Designing an antibody Fv against a Burkholderiales antirestriction protein

The target is an antirestriction protein from Burkholderiales, possibly a single domain of it: MPETTQAESLVPVARLVSDAERMDFLPFYFGPRLMALGEHEVYCWMGELCKDYRGGFWNFYEVSNGGFYMAPATAQRFQVAVEGNGFEGELSADAAGIVATLFTLSHLCFAEGAKGDGGAALVDSFHALRDFVSTHPEAALILRAID

The starting Fv, with heavy (H:) and light (L:) chains each numbered sequentially, is: VH: EVQLVQSGAEVKKPGASVKVSCKASGYTITSYEIYWVRQAPGQGLEWIGEINPQRGATNFNEKFKSRATLTVDTSTSTAYLELSSLRSEDTAVYYCARLRRRDYWGQGTLVTVSS VL: DIQMTQSPSSLSASVGDRVTITCKASQNIRRQLAWFQQKPGKAPKGLIRSASRLLSGVPSRFSGSGSGTDFTLTISSLQPEDFATYYCQQSYATPWTFGQGTKVEIK

Modelled complex:
Amino acid sequence: MPETTQAESLVPVARLVSDAERMDFLPFYFGPRLMALGEHEVYCWMGELCKDYRGGFWNFYEVSNGGFYMAPATAQRFQVAVEGNGFEGELSADAAGIVATLFTLSHLCFAEGAKGDGGAALVDSFHALRDFVSTHPEAALILRAID
Amino acid sequence: EVQLVQSGAEVKKPGASVKVSCKASGYTITSYEIYWVRQAPGQGLEWIGEINPQRGATNFNEKFKSRATLTVDTSTSTAYLELSSLRSEDTAVYYCARLRRRDYWGQGTLVTVSS
Amino acid sequence: DIQMTQSPSSLSASVGDRVTITCKASQNIRRQLAWFQQKPGKAPKGLIRSASRLLSGVPSRFSGSGSGTDFTLTISSLQPEDFATYYCQQSYATPWTFGQGTKVEIK
Repeated sequence: MPETTQAESLVPVARLVSDAERMDFLPFYFGPRLMALGEHEVYCWMGELCKDYRGGFWNFYEVSNGGFYMAPATAQRFQVAVEGNGFEGELSADAAGIVATLFTLSHLCFAEGAKGDGGAALVDSFHALRDFVSTHPEAALILRAID
Repeated sequence: EVQLVQSGAEVKKPGASVKVSCKASGYTITSYEIYWVRQAPGQGLEWIGEINPQRGATNFNEKFKSRATLTVDTSTSTAYLELSSLRSEDTAVYYCARLRRRDYWGQGTLVTVSS
Repeated sequence: DIQMTQSPSSLSASVGDRVTITCKASQNIRRQLAWFQQKPGKAPKGLIRSASRLLSGVPSRFSGSGSGTDFTLTISSLQPEDFATYYCQQSYATPWTFGQGTKVEIK
């Protein structure tokens, strides 16, 4: 099954979305009304958080508990600064992408197009991704960044 | 194009075993779980289990756990369901599927168990 | 096991009608609910995951809603190709149980 909440015995795992399946990712997770805004907001957050970000190709990831995220497809590490909480630290592209996605999801839940079940799905994805963070090698840094 | 092609219909006697194959093409079989469902004639759907082909991990409906085996042969891109100690109530169409943002299903394999 | 009860068991409708099918879970399953369509002699086809997320290639006339124990599949304007049996399925706790199905027939 694509989702399970028997949950306390199952560790969430992330899976890279293949090139063949990329076109379906954004419309499924953000929905048709928010997919363009959602993608744009992730890139904007990355640029705001990481002054050394210069664009590039992004990987899409699905998490087994219903979460999802986007991350730059690079081995580059990024200097992340969060003005609101004062966080500064170095993160992998994967971790920085998770942070940018979490900020995007928390912001989009309140967008005009996120009313009803669409918004509920984004809230579920936010919590699922945040739950996944607890198993990530950079969990402490990610959690401080989003605090 | 993603396809799942299953083996042909089987007629078995009670107590025998059956092994249904599900050959995947159009994608790398280790990238997605394979889901197994059956449907008795004129009845609804029943989940049997699933296999993560990359790790070999399985999750079963407890009803089938003692009699069902799920495997994947990555060299031939083929998933298998083996069901042992067959009974007449195991008569059904058996389906394999890859279930994500798009669904892909095998065509179904009718297994008839009769004395 | 979590029981999934669909209503109605069958219905008759005309092309253009708005069709609503309900699915009730025997316990809270959050939003872990999927909908499938099946035509006679064919494999099932997924329509919706996570209560409201439409699968790729599924027409926008299909929508899903609900959380907890009560869920709804809606077809806003029934088309000839939509005459089929519809199943809900929960993925909250094993075994992943299906509803008994709702047959949508031409009036």

Nothing here is measured: all structures and effects on binding are computational predictions.

The first step combines H:p.Tyr35Met + L:p.Ser50Arg + L:p.Arg53Tyr. H:Tyr35 and L:Ser50 have no lasting contact with the target. L:Arg53, in CDR-L2, lies against target Phe28, Tyr29 and Ala121, and hydrogen-bonds to Ser125 and the backbone of Phe28 and Tyr29. Is the combination harmful or helpful to the complex? Very harmful, by prediction, with no reliable binding pose. Tyrosine probably cannot reproduce arginine's hydrogen bonds, though any of the substitutions could contribute. The starting design remains the current lead.

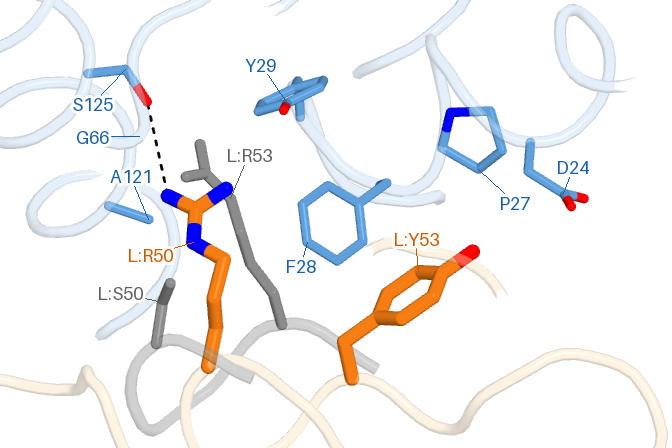
L:p.Arg53Tyr and L:p.Ser50Arg near target Asp24, Phe28, Tyr29 and Ser125, with old side chains gray, new ones orange and target residues blue. Here and below, any dashes link polar atoms that lie close in one sampled model; the description keeps to bonds found in a majority of the models.

Next, L:p.Ser56Lys lengthens a CDR-L2 residue that rests against target Asp24. Does it improve, impair or maintain predicted binding? It likely impairs it, and is dropped. Lysine still touches Asp24 but forms no salt bridge. Elsewhere, H:Arg101 gains a salt bridge to Asp24 and H:Arg100 reaches target Ser64. These contacts do not explain the decline, although the spot may suit a small side chain.

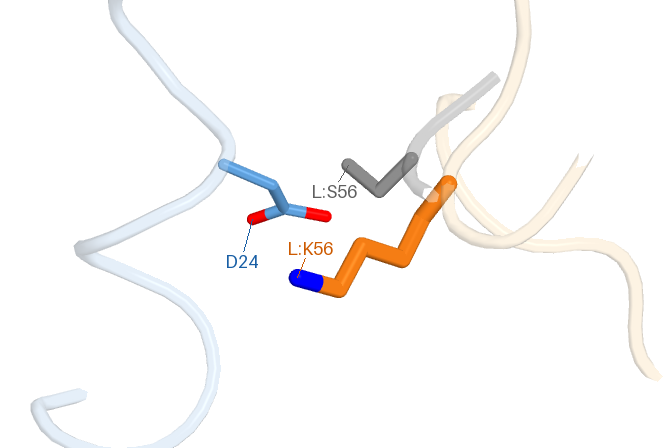
L:p.Ser56Lys beside target Asp24.

L:p.Arg53Ser changes only the arginine that spans target Phe28, Tyr29, Ala121 and Ser125. Is this variant worse at binding than the current lead? Yes, it is predicted to be far worse, and cannot be placed convincingly on the target. Serine presumably lacks both the reach and the multiple hydrogen-bond donors needed to link these helical stretches.

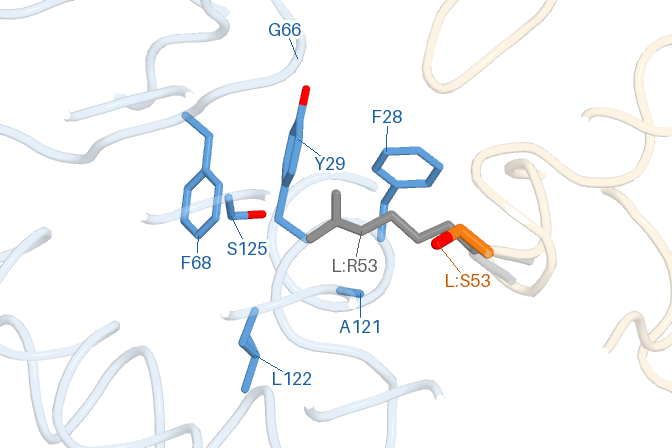
L:p.Arg53Ser with target Phe28, Tyr29, Ala121 and Ser125.

H:p.Arg101Asn + L:p.Arg31Lys + L:p.Arg53Trp replaces that same arginine and two others. H:Arg101, in CDR-H3, touches target Asp24, Phe25 and Phe28, hydrogen-bonds to the Glu21 backbone and pairs with Glu62, but sits near the like-charged Arg15. L:Arg31, in CDR-L1, forms salt bridges with target Asp117 and Asp124 and touches Ala120. What does this do to binding? It severely impairs predicted binding, leaving no trustworthy pose. Losing L:Arg53 could be enough, so little can be said about the other substitutions.

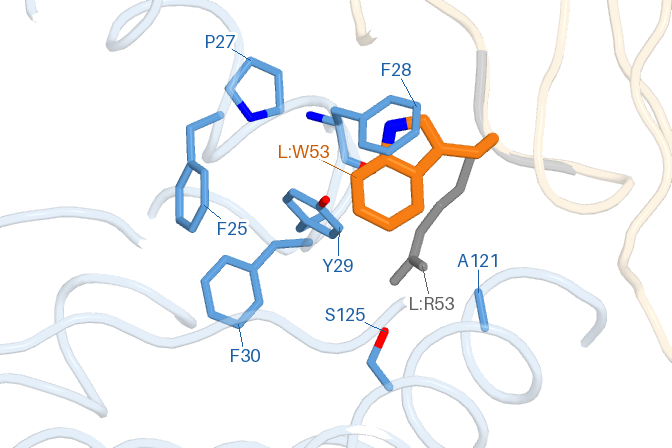
L:p.Arg53Trp, overlaid on the earlier design's pose, near target Phe28, Tyr29, Ala121 and Ser125.

H:p.Arg102Glu reverses the charge of a CDR-H3 residue that forms a salt bridge with target Asp24. What's the verdict? Strongly unfavourable, with much weaker predicted binding and no dependable model of the complex. The likely cause is the lost salt bridge, compounded by placing a carboxylate near the acidic target residues Glu21 and Asp24.

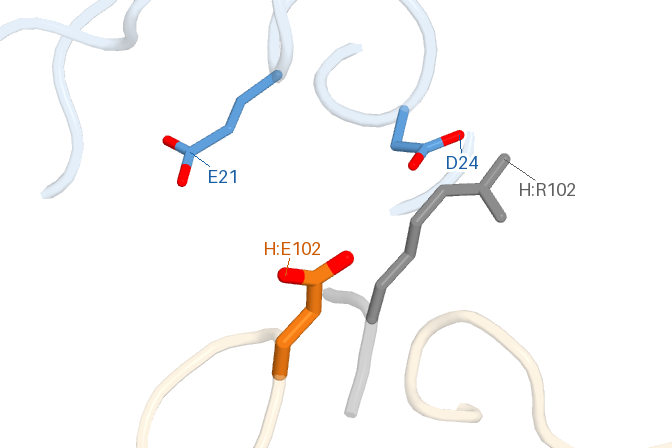
H:p.Arg102Glu with target Glu21 and Asp24.

In L:p.Arg31Ala + L:p.Arg53Ile + L:p.Ser91Lys, the first residue replaced pairs with target Asp117 and Asp124, the second bonds to the Phe28 and Tyr29 backbone, and the third, in CDR-L3, has no regular target partner. Is this harmful or helpful? Very harmful in the prediction, which finds no credible pose. Alanine and isoleucine side chains offer neither charge nor hydrogen bonds, a plausible cause, though the individual effects cannot be separated.

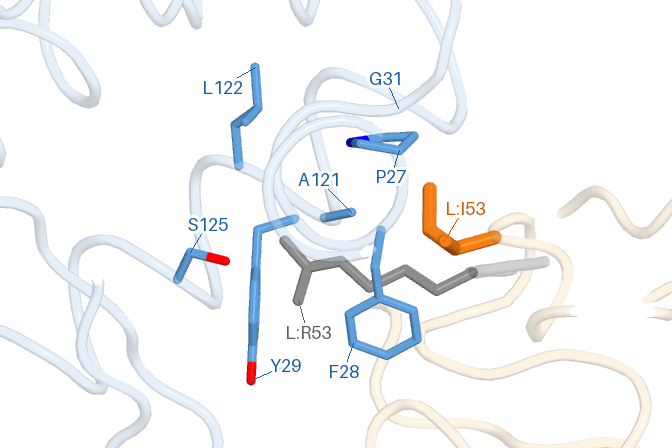
L:p.Arg53Ile near target Phe28, Tyr29, Ala121 and Ser125.

The next step is H:p.Tyr35His + L:p.Arg31Tyr + L:p.Ser56Val. H:Tyr35 stays clear of the target, L:Arg31 bridges its Asp117 and Asp124, and L:Ser56 meets its Asp24. Does this improve, impair or maintain binding? It likely impairs predicted binding. The pose shifts, and L:Leu55 comes against target Phe28. H:His35 remains out of contact, L:Val56 still touches Asp24, and L:Tyr31 leans on Ala120 and Asp124 without the salt bridges. That lost charge pairing is a reasonable suspect, but is not tested alone.

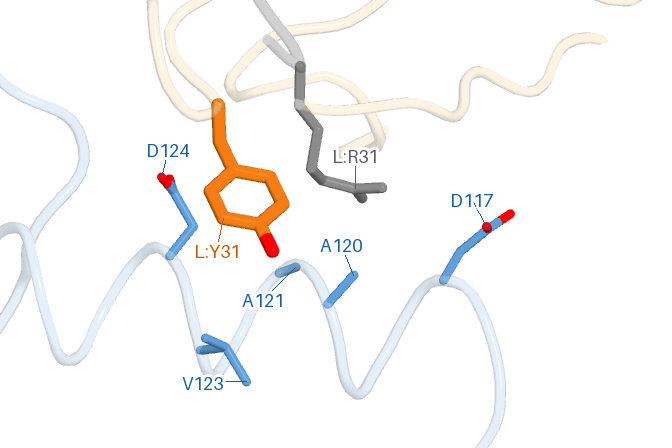
L:p.Arg31Tyr with target Asp117, Ala120 and Asp124.

H:p.Tyr35Glu + H:p.Leu99Val + L:p.Arg53Lys alters two heavy-chain residues without persistent target contacts, along with the arginine beside target Phe28 and Tyr29. Is this variant worse than the current lead? Yes, far worse in predicted binding, with its placement unresolved. Lysine keeps the charge but lacks arginine's flat, hydrogen-bond-rich guanidinium group, so charge alone may not suffice. The heavy-chain substitutions could also be responsible.

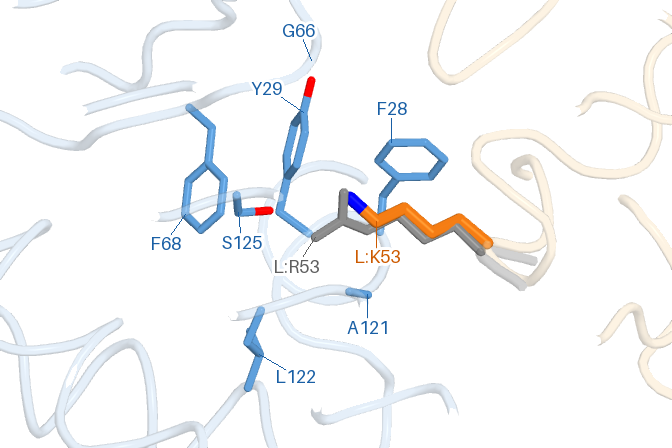
L:p.Arg53Lys with target Phe28, Tyr29, Ala121 and Ser125.

H:p.Arg102Phe + L:p.Ser50Pro + L:p.Ser91Thr exchanges the salt-bridge partner of target Asp24 and two serines that make no consistent target contact. What does this do to binding? It is predicted to impair it greatly, and no convincing pose emerges. Phenylalanine, like glutamate earlier, cannot pair with Asp24, which fits a need for positive charge here. Proline might also distort CDR-L2.

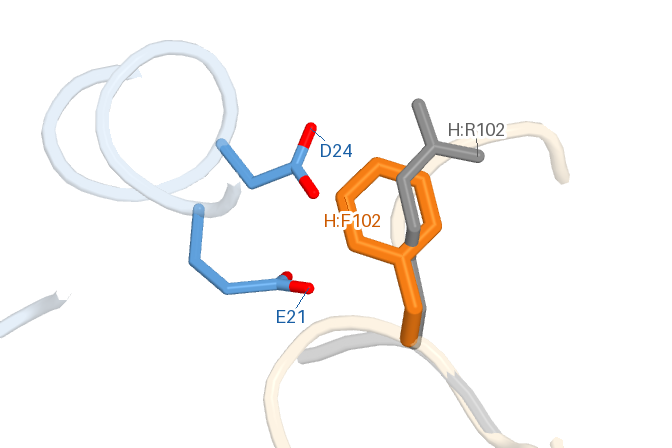
H:p.Arg102Phe, overlaid on the earlier design's pose, with target Glu21 and Asp24.

Now take H:p.Ser31Asn + L:p.Arg53Asn + L:p.Ser56Lys. H:Ser31, in CDR-H1, just grazes target Arg15, L:Arg53 holds the Phe28 and Tyr29 backbone, and L:Ser56 adjoins Asp24. What's the verdict? Strongly unfavourable for predicted binding, with no reliable pose. Asparagine can hydrogen-bond but is probably too short to stand in for L:Arg53, and L:p.Ser56Lys is already unfavourable by itself. The starting design is still the current lead.

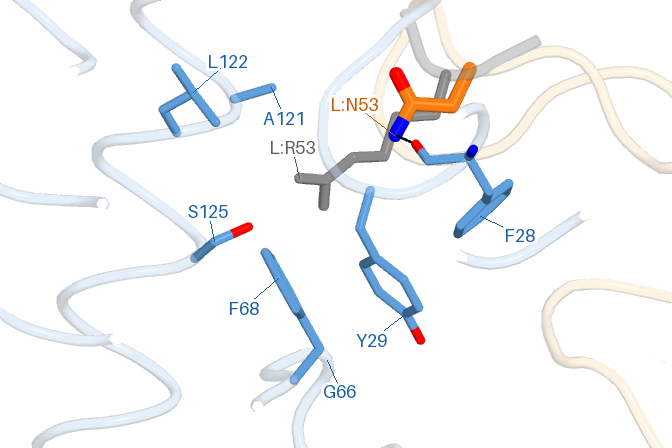
L:p.Arg53Asn with target Phe28, Tyr29, Ala121 and Ser125.

H:p.Asn52Asp + H:p.Gln54Glu + H:p.Arg101Leu makes two CDR-H2 residues acidic, neither of which has a firm target contact. It also replaces the arginine that lies against target Phe25 and Phe28, pairs with Glu62 and sits near Arg15. Is this harmful or helpful? Helpful, by prediction, and all three substitutions enter the current lead.

H:Asp52 and H:Glu54 each form a salt bridge with target Arg15. H:Leu101 nestles among target Val17, Phe25, Phe28 and Tyr29 while touching Glu21, Asp24 and Glu62. In addition, H:Arg55 reaches target Val13 and H:Arg100 meets Glu62. The gain plausibly comes from giving Arg15 acidic partners, removing a repelling charge and fitting leucine to a largely nonpolar patch, but no single substitution can claim it.

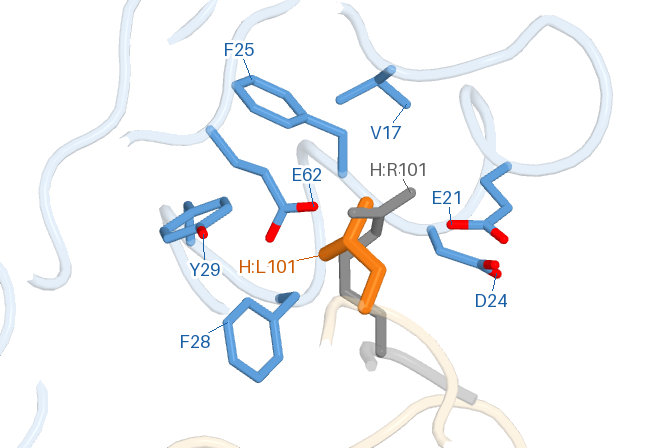
H:p.Arg101Leu among target Val17, Glu21, Asp24, Phe25, Phe28, Tyr29 and Glu62.

On this new lead comes H:p.Tyr32Trp + H:p.Glu50Gly + L:p.Arg53Pro. H:Tyr32 brushes target Arg15, Leu16, Ser18 and Glu21, and H:Glu50 skims Leu10. L:Arg53 keeps its contacts and now also bonds to the Ala121 backbone. Does this improve, impair or maintain binding? It likely impairs predicted binding severely, with no well-defined pose. Proline can supply none of arginine's hydrogen bonds and may bend the loop, although the other substitutions may contribute.

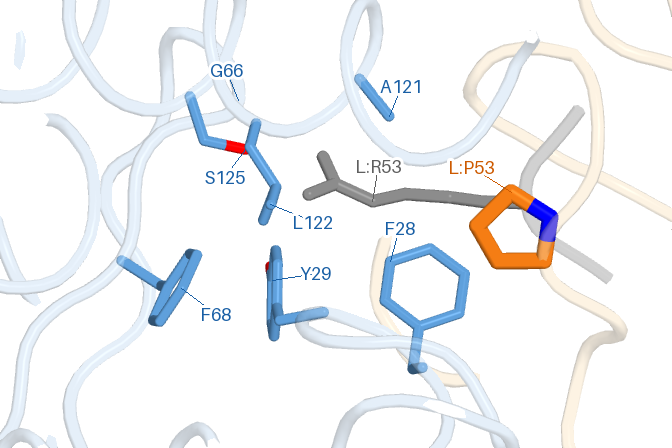
L:p.Arg53Pro with target Phe28, Tyr29, Ala121 and Ser125.

H:p.Glu54Trp puts a large aromatic residue in place of a CDR-H2 glutamate paired with target Arg15. Is this variant worse at binding than the current lead? Yes, it is predicted to be worse, and the glutamate stays. Tryptophan settles against target Val13 and the pose shifts. The new nonpolar contact apparently does not make up for the salt bridge.

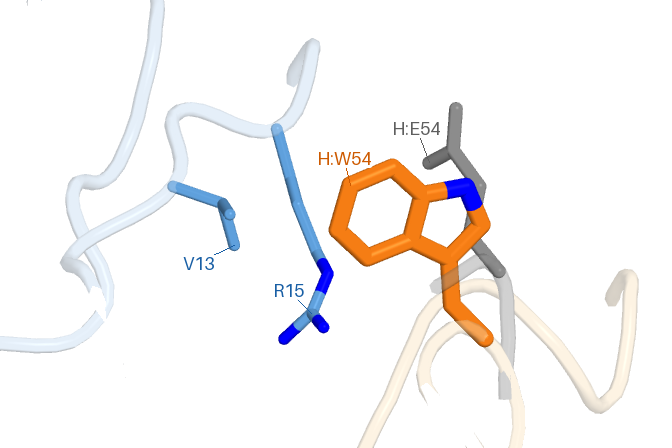
H:p.Glu54Trp with target Val13 and Arg15.

H:p.Ser31Asp adds an acid to CDR-H1, where the serine now makes a backbone hydrogen bond to target Arg15. What does it do to binding? It enhances predicted binding and joins the current lead. Aspartate only grazes Arg15, so direct contacts do not account for the gain. Longer-range attraction to that positive charge is one possibility.

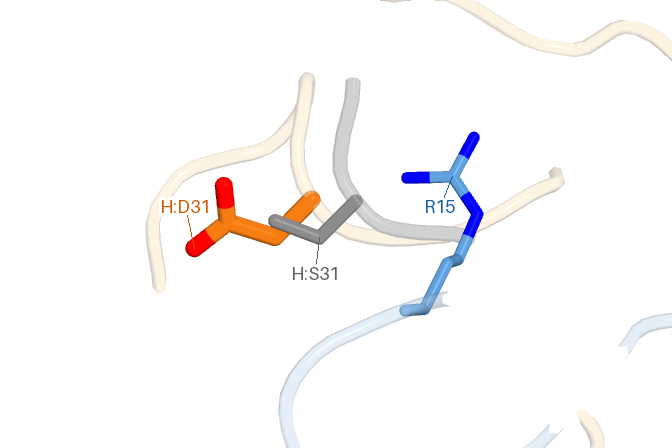
H:p.Ser31Asp beside target Arg15.

H:p.Leu101Arg + L:p.Leu54Ser + L:p.Thr94Met restores the original residue at H:101, where leucine touches target Val17, Glu21, Asp24, Phe25, Phe28 and Glu62. L:Leu54 has only a glancing contact with target Phe28, and L:Thr94 has no stable contact. What's the verdict? Strongly unfavourable for predicted binding, with no credible pose, so the current lead stands. Arginine may suit this patch less well than leucine, but the starting design accommodates it, so the light-chain substitutions may matter too.

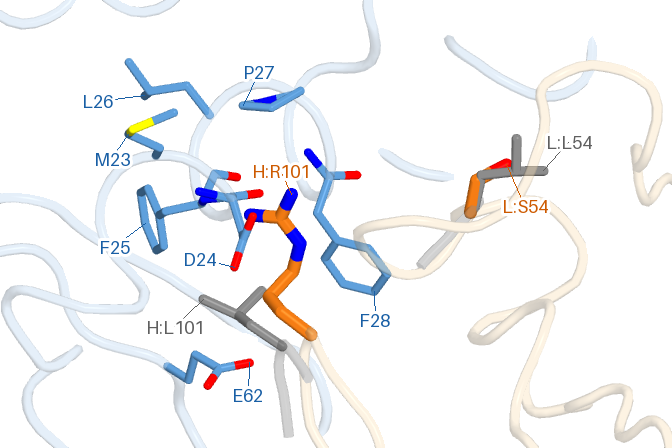
H:p.Leu101Arg and L:p.Leu54Ser, overlaid on the earlier design's pose, near target Asp24, Phe25, Phe28 and Glu62.

The best design overall carries H:p.Ser31Asp + H:p.Asn52Asp + H:p.Gln54Glu + H:p.Arg101Leu, with the light chain unchanged. It is predicted to bind far better than the start, through a confidently modelled interface.

Its sequence is: VH: EVQLVQSGAEVKKPGASVKVSCKASGYTITDYEIYWVRQAPGQGLEWIGEIDPERGATNFNEKFKSRATLTVDTSTSTAYLELSSLRSEDTAVYYCARLRLRDYWGQGTLVTVSS VL: DIQMTQSPSSLSASVGDRVTITCKASQNIRRQLAWFQQKPGKAPKGLIRSASRLLSGVPSRFSGSGSGTDFTLTISSLQPEDFATYYCQQSYATPWTFGQGTKVEIK

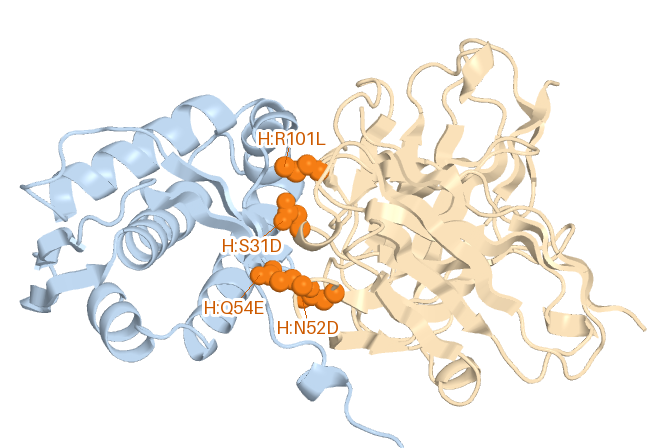
The whole final complex, with the target pale blue, the binder pale orange and side chains that differ from the start as orange spheres.

What does this target want from a binder? The predictions favour arginines facing its acidic helical surfaces: H:Arg98 at Glu21, H:Arg102 at Asp24, and L:Arg31 at Asp117 and Asp124. They also favour arginine at L:53, hydrogen-bonding to target Ser125 and the backbone of Phe28, Tyr29 and Ala121. Single substitutions support H:Arg102 and L:Arg53 most directly, and every variant lacking either fares far worse.

Around target Arg15, the predictions favour acids at H:31, H:52 and H:54, although in the final model its salt bridges come from H:Asp52 and the original H:Glu33. Leucine appears to suit H:101, against target Val17, Phe25 and Phe28, though it is never tested alone. A small polar serine suits L:56, where it ends up hydrogen-bonding to target Asp24.

The predictions argue against replacing L:Arg53, removing the positive charge at H:102, placing lysine at L:56, or trading a salt bridge for aromatic bulk.